Nanobody mutations against a Tsukamurella DUF1876 protein

The site on this DUF1876 domain-containing protein from Tsukamurella posed a mixed chemical problem. Its strands and loops set hydrophobic side chains among threonines and charged groups, so a binder had to cover nonpolar surface without stranding polar atoms. All structures and binding outcomes described here were predicted from computer models, not measured.

Target: MNDHLRMDLDPITTYRNLDGSVERWWSARTLTHRQVTIETTIKTLNNKAGDISAADVELLVTDQKSPRRIGIPIAVLDSVIAALTTARDDARAVISTDPGVE

Starting nanobody (VHH): QVKLQESGGGLVQPGESLTLSCAVSVRISSIQWNGWYRQAPGKQREMVASIFFSGGTQYLDSVKGRFTVSRDNTKNTVKLQMNSLKPEDTAIYYCNALPFPSRSDQQYWGQGTQVTVSS

Backbone model:
């Protein structure tokens, strides 16, 4: 494990598992557009030696009915960003062919 | 487990105000999201307000401008300020909490408190 990956921030909340591993949540940010709010957090798992062994970006989304959560491992985050960029470009093409949308 | 207890309901006249409180059995900093729901007899439960850990809020269109949700970290409570109450606001109001997902992705519900706005 790379010892340069030490975080100097206080976590939002922490949970210590019986096996000595520790789950922590960091950083919470919200983005709201119209009726959709997305909150992002960072979740880390530290093994009993204190090394980060897993990290996710978590999304909490609500549409005014119920909250829904999904975790995206850091290892696949670049692939997810690429997929969303493609979807954004496709959506723009759809919008530009609709005479009701500028 | 997280236990929630609502209080502050009652009988009021149209135009009056009420403040609902929801006591949370764990530190509020371990709760990522809170929602206030209501259910009138014969109707489906609907979310009226919600608040995220980071402070973002959402409201049902019919209560915007009249209701305000907030979290009190010192008192470990979630509050719903209800102003300009109308008869259609009559319902049982429920508090909901979604913790950060350390062991469970479960939402927790309170028992509910009755709000009655008599015409």
């Amino acid at each position: 494990m790379n010892d340069h990956l030490r975080m100097d921030l206080d976590p939002i909340t922490t949970y210590r598992n019986l096996d000595g591993s520790v789950e922590r949540w960091w950083s919470a940010r919200t983005l709201t557009h119209r009726q959709v709010t997305i909150e992002t957090t960072i979740k880390t798992l530290n093994n009993k030696a204190g090394d980060i062994s897993a990290a996710d970006v978590e999304l909490l989304v609500t549409d005014q009915k119920s909250p829904r959560r999904i975790g995206i491992p850091i290892a696949v985050l670049d692939s997810v960003i690429a997929a969303l960029t493609t979807a954004r470009d496709d959506a723009r093409a759809v919008i530009s062919t609709d005479p009701g949308v500028e | 487990q997280v236990k929630l207890q609502e209080s502050g309901g009652g009988l009021v006249q149209p135009g009056e105000s009420l403040t609902l409180s929801c006591a949370v059995s764990v530190r509020i900093s371990s709760i990522q999201w809170n929602g206030w729901y209501r259910q009138a007899p014969g109707k489906q439960r609907e979310m009226v307000a919600s608040i995220f850990f980071s402070g973002g809020t959402q409201y049902l269109d019919s209560v915007k401008g009249r209701f305000t949700v907030s979290r009190d970290n010192t008192k470990n409570t979630v509050k719903l300020q209800m102003n300009s109450l109308k008869p259609e606001d009559t319902a049982i109001y429920y508090c909901n909490a979604l913790p950060f997902p350390s062991r469970s992705d479960q939402q927790y519900w309170g028992q509910g408190t009755q709000v009655t706005v008599s015409s």

Numbering runs sequentially along each chain. All mutations were in the nanobody, and each trial was compared with the parent sequence, the best design up to that point.

Trial 1. S54Q+Q58L+L98E altered two CDRs. In CDR2, Ser54 had hydrogen-bonded to target Glu39, and Gln58 to target Gln35 and Thr37; in CDR3, Leu98 had rested against target Leu60, Pro67 and Arg69. The variant was a far poorer predicted binder and could not be placed reliably on the target. Putting a charge beside Leu60 and Pro67 may have been costly, though no mutation was isolated.

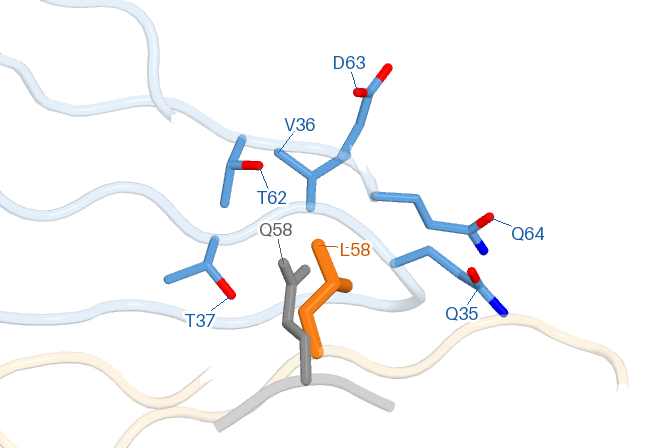
Q58L near target Gln35, Thr37 and Gln64, with the old side chain gray, the new one orange and target residues blue. Each close-up shows one of several predicted models, with close polar atoms joined by dashes; a bond that most other predictions lack is treated as absent in the text.

Trial 2. S29Y enlarged a CDR1 residue that only grazed target Ile12 and Thr13. Predicted binding was essentially unchanged. The tyrosine remained just as peripheral, apparently finding no surface to cover.

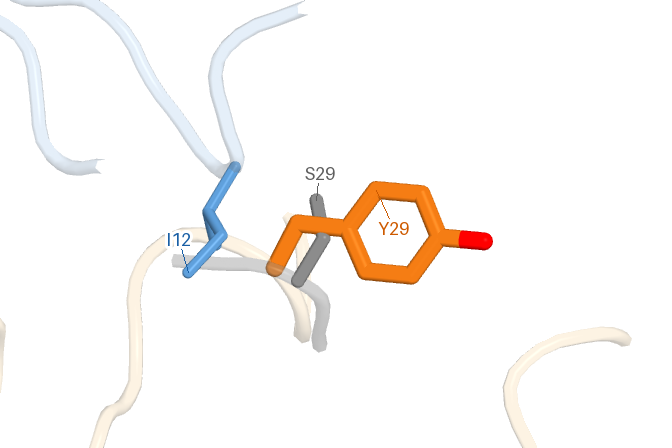
S29Y beside target Ile12.

Trial 3. F100Y+S102W+S104N changed CDR3, where Phe100 lay against target Ile12, Thr13 and Trp25, Ser102 met target Tyr15 and Trp25, and Ser104 skimmed target Arg69. The predicted effect was negative. Tyr100 kept the same partners and Asn104 had none, while Trp102 moved to target Leu60, Arg68 and Arg69. Binder Pro101 traded Arg69 for Tyr15, suggesting that the added bulk rearranged the loop.

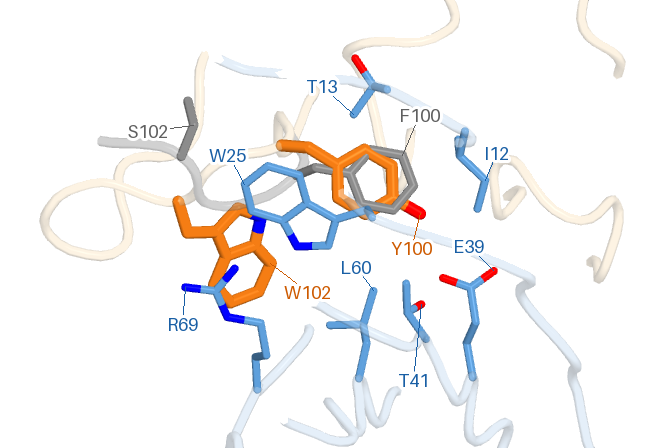
F100Y and S102W with target Ile12, Trp25, Leu60 and Arg69.

Trial 4. F53I+Q58S+P101T replaced Phe53, which contacted target Ile12 and Ala28; Gln58, bonded to target Gln35 and Thr37; and Pro101, which leaned on target Trp25 and Arg69. This design was superior by the score and became the parent sequence. Ile53 retained Ile12, Ser58 made no lasting contact, and Thr101 touched the target only lightly. Binder Ser54 gained a hydrogen bond to target Thr30, while Ser102 lost target Tyr15. These mostly reduced contacts did not explain the gain or identify its source.

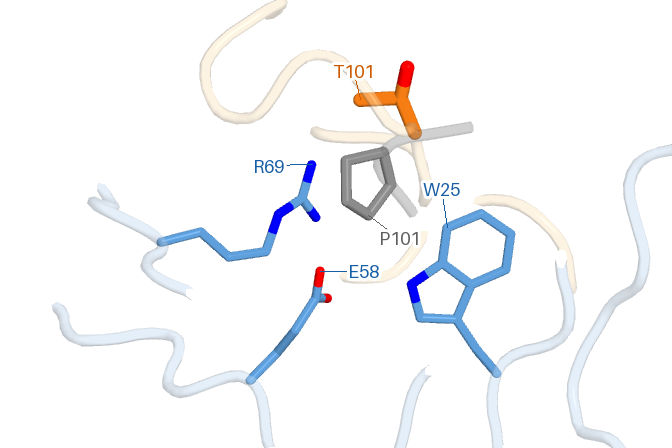
P101T near target Trp25, Glu58 and Arg69.

Trial 5. S104I replaced a CDR3 serine whose backbone now hydrogen-bonded to target Arg69. The predicted effect was neutral. Ile104 only brushed Arg69, but the backbone of binder Ser102 took up a bond to it. Binder Thr101 settled against target Tyr15 and Trp25, and the Ser54 bond to target Thr30 disappeared, so gains and losses may have cancelled.

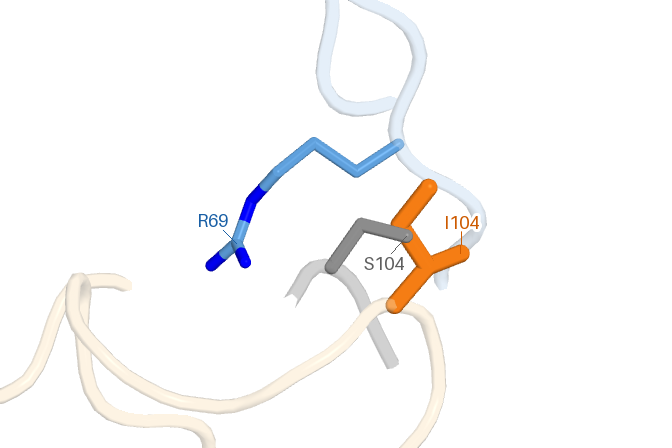
S104I beside target Arg69.

Trial 6. D105G removed a CDR3 aspartate that had initially formed a salt bridge with target Arg69 but now made only marginal contact with Arg68 and Arg69. The mutation was predicted to boost binding and was carried forward. Gly105 itself had no stable partner. The backbone of binder Phe100 gained a hydrogen bond to Arg69 and Thr101 met target Tyr15 and Trp25, while Ser54 lost its bond to target Thr30. Glycine's flexibility may have let the loop seat better.

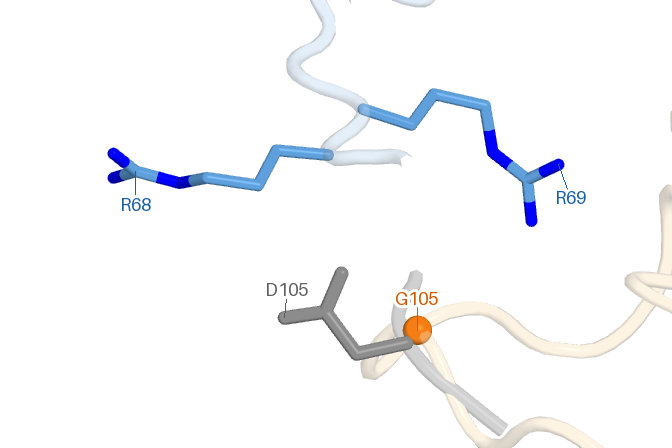
D105G near target Arg68 and Arg69.

Trial 7. S29H returned to the CDR1 serine at the fringe of target Ile12 and Thr13. The variant was level with the parent sequence by the score. Like tyrosine, histidine hardly reached those residues, consistent with a position outside the main interface.

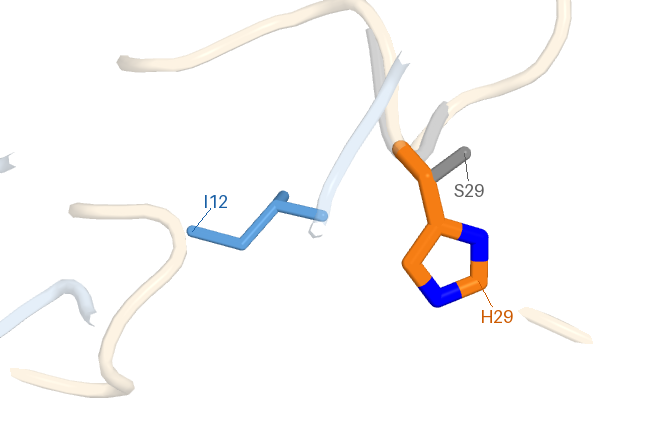
S29H beside target Ile12.

Trial 8. F52W+Y59R+L98G involved Phe52, which spanned target Thr30, Thr37, Glu39, Leu60 and Thr62 from CDR2; Tyr59, which skimmed target Gln64; and Leu98, set against target Leu60, Pro67 and Arg69. The predicted effect was strongly negative, and no dependable complex emerged. Tryptophan may have crowded its site while glycine left a gap, weakening both contacts around Leu60.

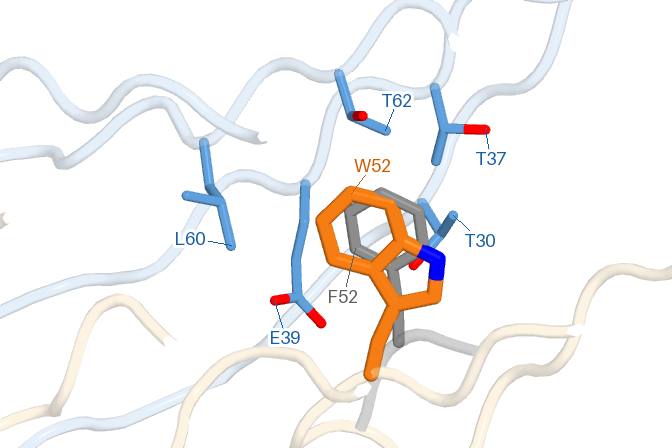
F52W among target Thr30, Thr37, Glu39, Leu60 and Thr62.

Trial 9. I53R+S102W+R103Y replaced Ile53, next to target Ile12; Ser102, whose backbone bonded to target Arg69; and Arg103, which hydrogen-bonded to target Asn17 and formed a salt bridge with Glu23, close to the like charge of Lys43. The result was a much poorer predicted binder. Arg53 still met Ile12, but Trp102 shifted to a patch including target Glu23, Lys43 and Leu45, and Tyr103 scarcely reached Glu23. Binder Phe52 and Ser54 also lost contacts, suggesting that the whole nanobody had been displaced.

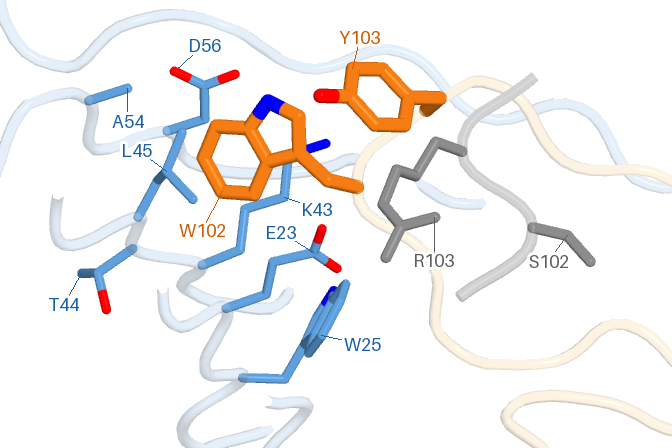
S102W and R103Y near target Glu23, Trp25, Lys43 and Leu45, with the old binder laid onto the new pose.

Trial 10. F52L+I53T+L98G reduced the nonpolar side chains covering the target's threonine-rich patch (Phe52), Ile12 (Ile53), and Leu60 and Pro67 (Leu98). It was far inferior by the score, with no trustworthy binding arrangement. Lost hydrophobic burial was a plausible cause. Every variant with an uncertain placement had lost Leu98, although always alongside other mutations.

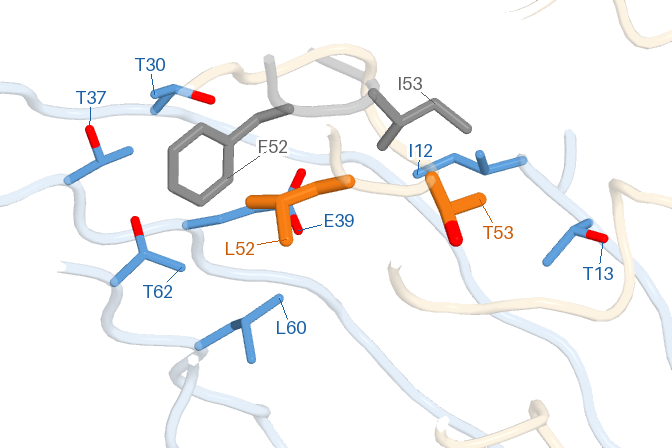
F52L and I53T with target Ile12, Thr30, Thr37 and Leu60.

Trial 11. S58A removed the hydroxyl from a CDR2 serine that, in the current parent sequence, hydrogen-bonded to target Gln64. Predicted binding held steady. Ala58 merely grazed target Thr37, so the bond to Gln64 appeared to contribute little.

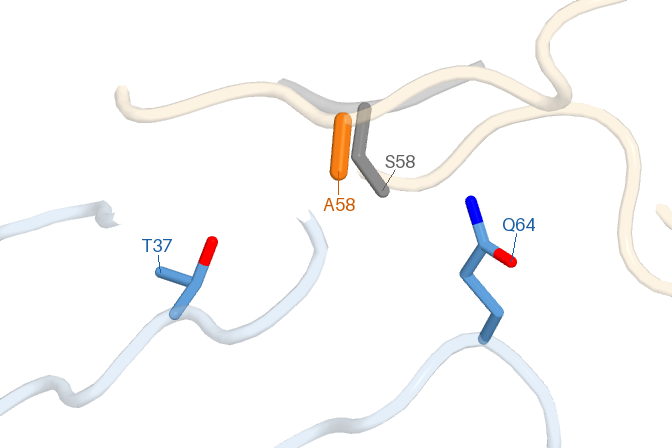
S58A near target Thr37 and Gln64.

Trial 12. F52Y+P99V+S102Y changed Phe52, on the target's threonine-rich patch, and Pro99 and Ser102, both bonded through their backbones to target Arg69. The combination was predicted to diminish binding sharply. Tyr52 stayed on the patch and hydrogen-bonded to Thr62, and Val99 kept its backbone bond, but Tyr102 moved to target Asn17 and Glu23. Binder Leu98 lost Arg69, and Thr101 lost target Tyr15 and Trp25. As in trials 3 and 9, an aromatic residue at 102 may have pulled CDR3 out of position.

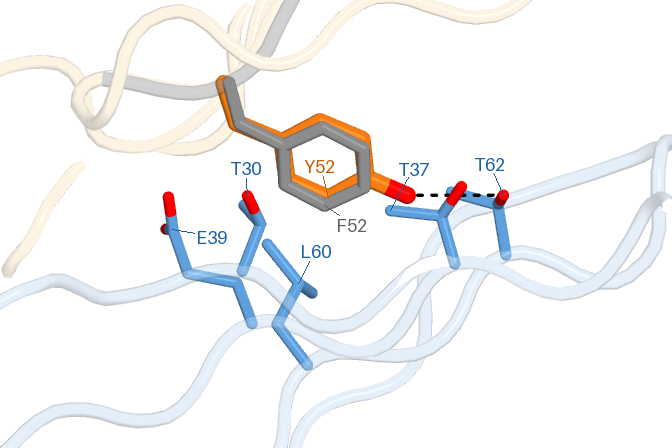
F52Y among target Thr30, Thr37, Glu39, Leu60 and Thr62.

Trial 13. R103S removed the CDR3 arginine that engaged target Asn17 and Glu23 near Lys43. The variant was a comparable predicted binder. Ser103 only brushed target Arg69, and relief of the repulsion from Lys43 may have offset the lost bonds. Losing the arginine was therefore unlikely to explain trial 9 by itself.

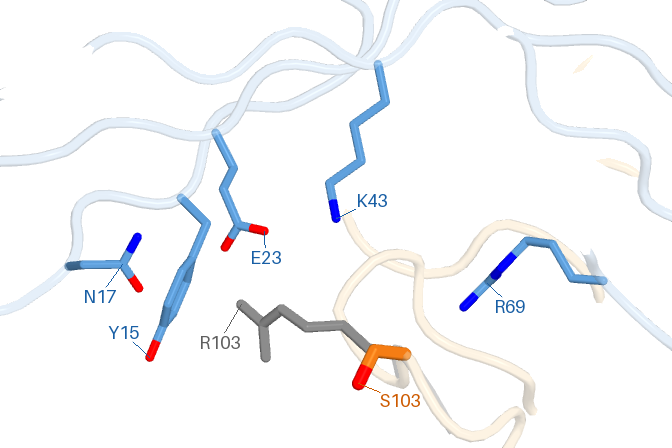
R103S near target Asn17, Glu23, Lys43 and Arg69.

Trial 14. I28V+Q32L+Q107D altered Ile28, which had no regular target partner; Gln32 in CDR1, which hydrogen-bonded to target Glu39 and Arg69 and lay against Leu60; and Gln107 in CDR3, which rested on target Pro67. The predicted effect was large and negative. Leu32 touched Leu60 and Arg69 without the hydrogen bonds, Val28 and Asp107 made no persistent contact, and binder Leu98 lost Leu60 and Arg69. Leaving those charged target groups without the glutamine amide was a likely contributor.

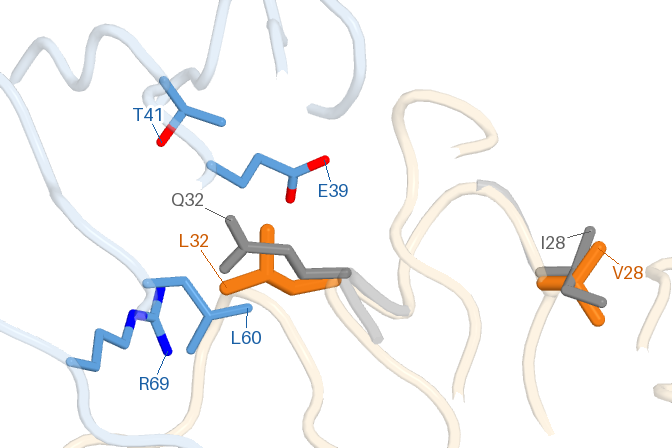
Q32L and I28V with target Glu39, Thr41, Leu60 and Arg69.

Trial 15. T101I made a CDR3 residue lying against target Tyr15 and Trp25 more hydrophobic. The score was about the same. Ile101 met the same rings, suggesting that either branched side chain sufficed and the hydroxyl was dispensable.

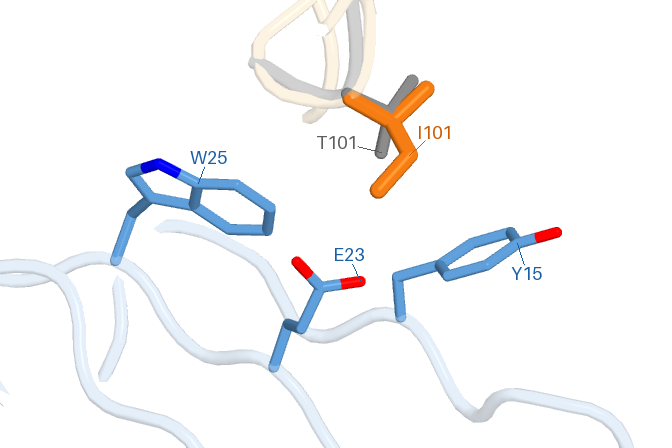
T101I with target Tyr15, Glu23 and Trp25.

Trial 16. S30G trimmed a CDR1 serine in slight contact with target Thr13. There was no appreciable predicted effect. Gly30 stayed equally marginal, so this side chain seemed to add little.

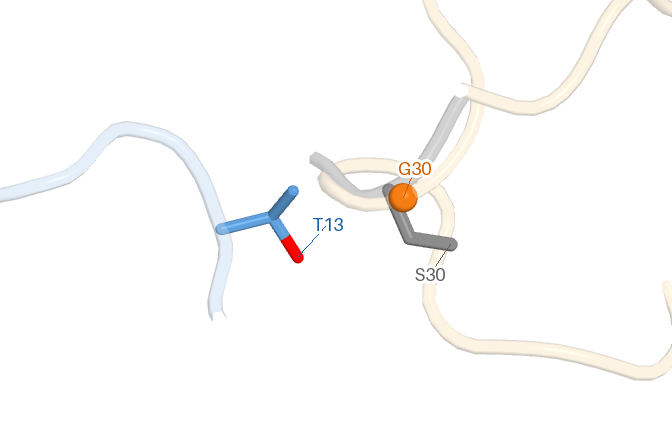
S30G beside target Thr13.

The best design came from trial 6 and carried F53I+Q58S+P101T+D105G. It was a far better predicted binder than the starting nanobody, with a moderately confident modelled interface.

Final nanobody: QVKLQESGGGLVQPGESLTLSCAVSVRISSIQWNGWYRQAPGKQREMVASIFISGGTSYLDSVKGRFTVSRDNTKNTVKLQMNSLKPEDTAIYYCNALPFTSRSGQQYWGQGTQVTVSS

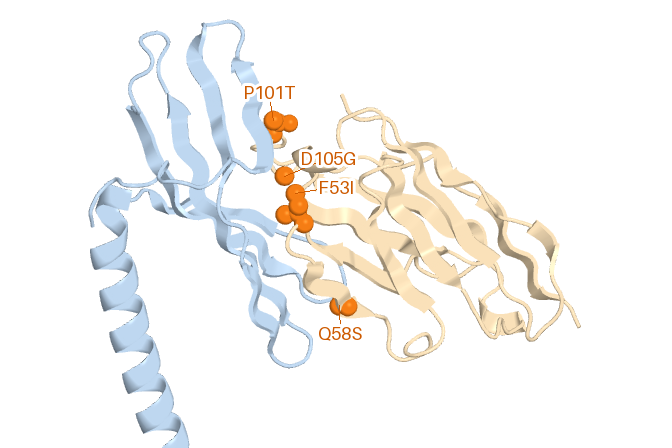
The final complex, with the target pale blue, the binder pale orange and side chains that differ from the start as orange spheres.

The predictions favored a hydrophobic core around target Leu60 and Pro67, supplied by binder Trp33 and Leu98, with Phe52 covering the adjacent threonines and Ile53 and Phe100 covering Ile12. They also favored neutral polar partners for the target's charges: binder Gln32 and Ser54 for Glu39, and Gln32 and the CDR3 backbone for Arg69. Glycine was preferred to aspartate at binder position 105, threonine or isoleucine at 101 suited target Tyr15 and Trp25, and positions 29, 30, 58, 103 and 104 tolerated the single mutations tried. The changes to avoid, all inferred from combined mutations, were replacing Leu98 or Phe52, making position 32 nonpolar, and placing a bulky aromatic residue at 102.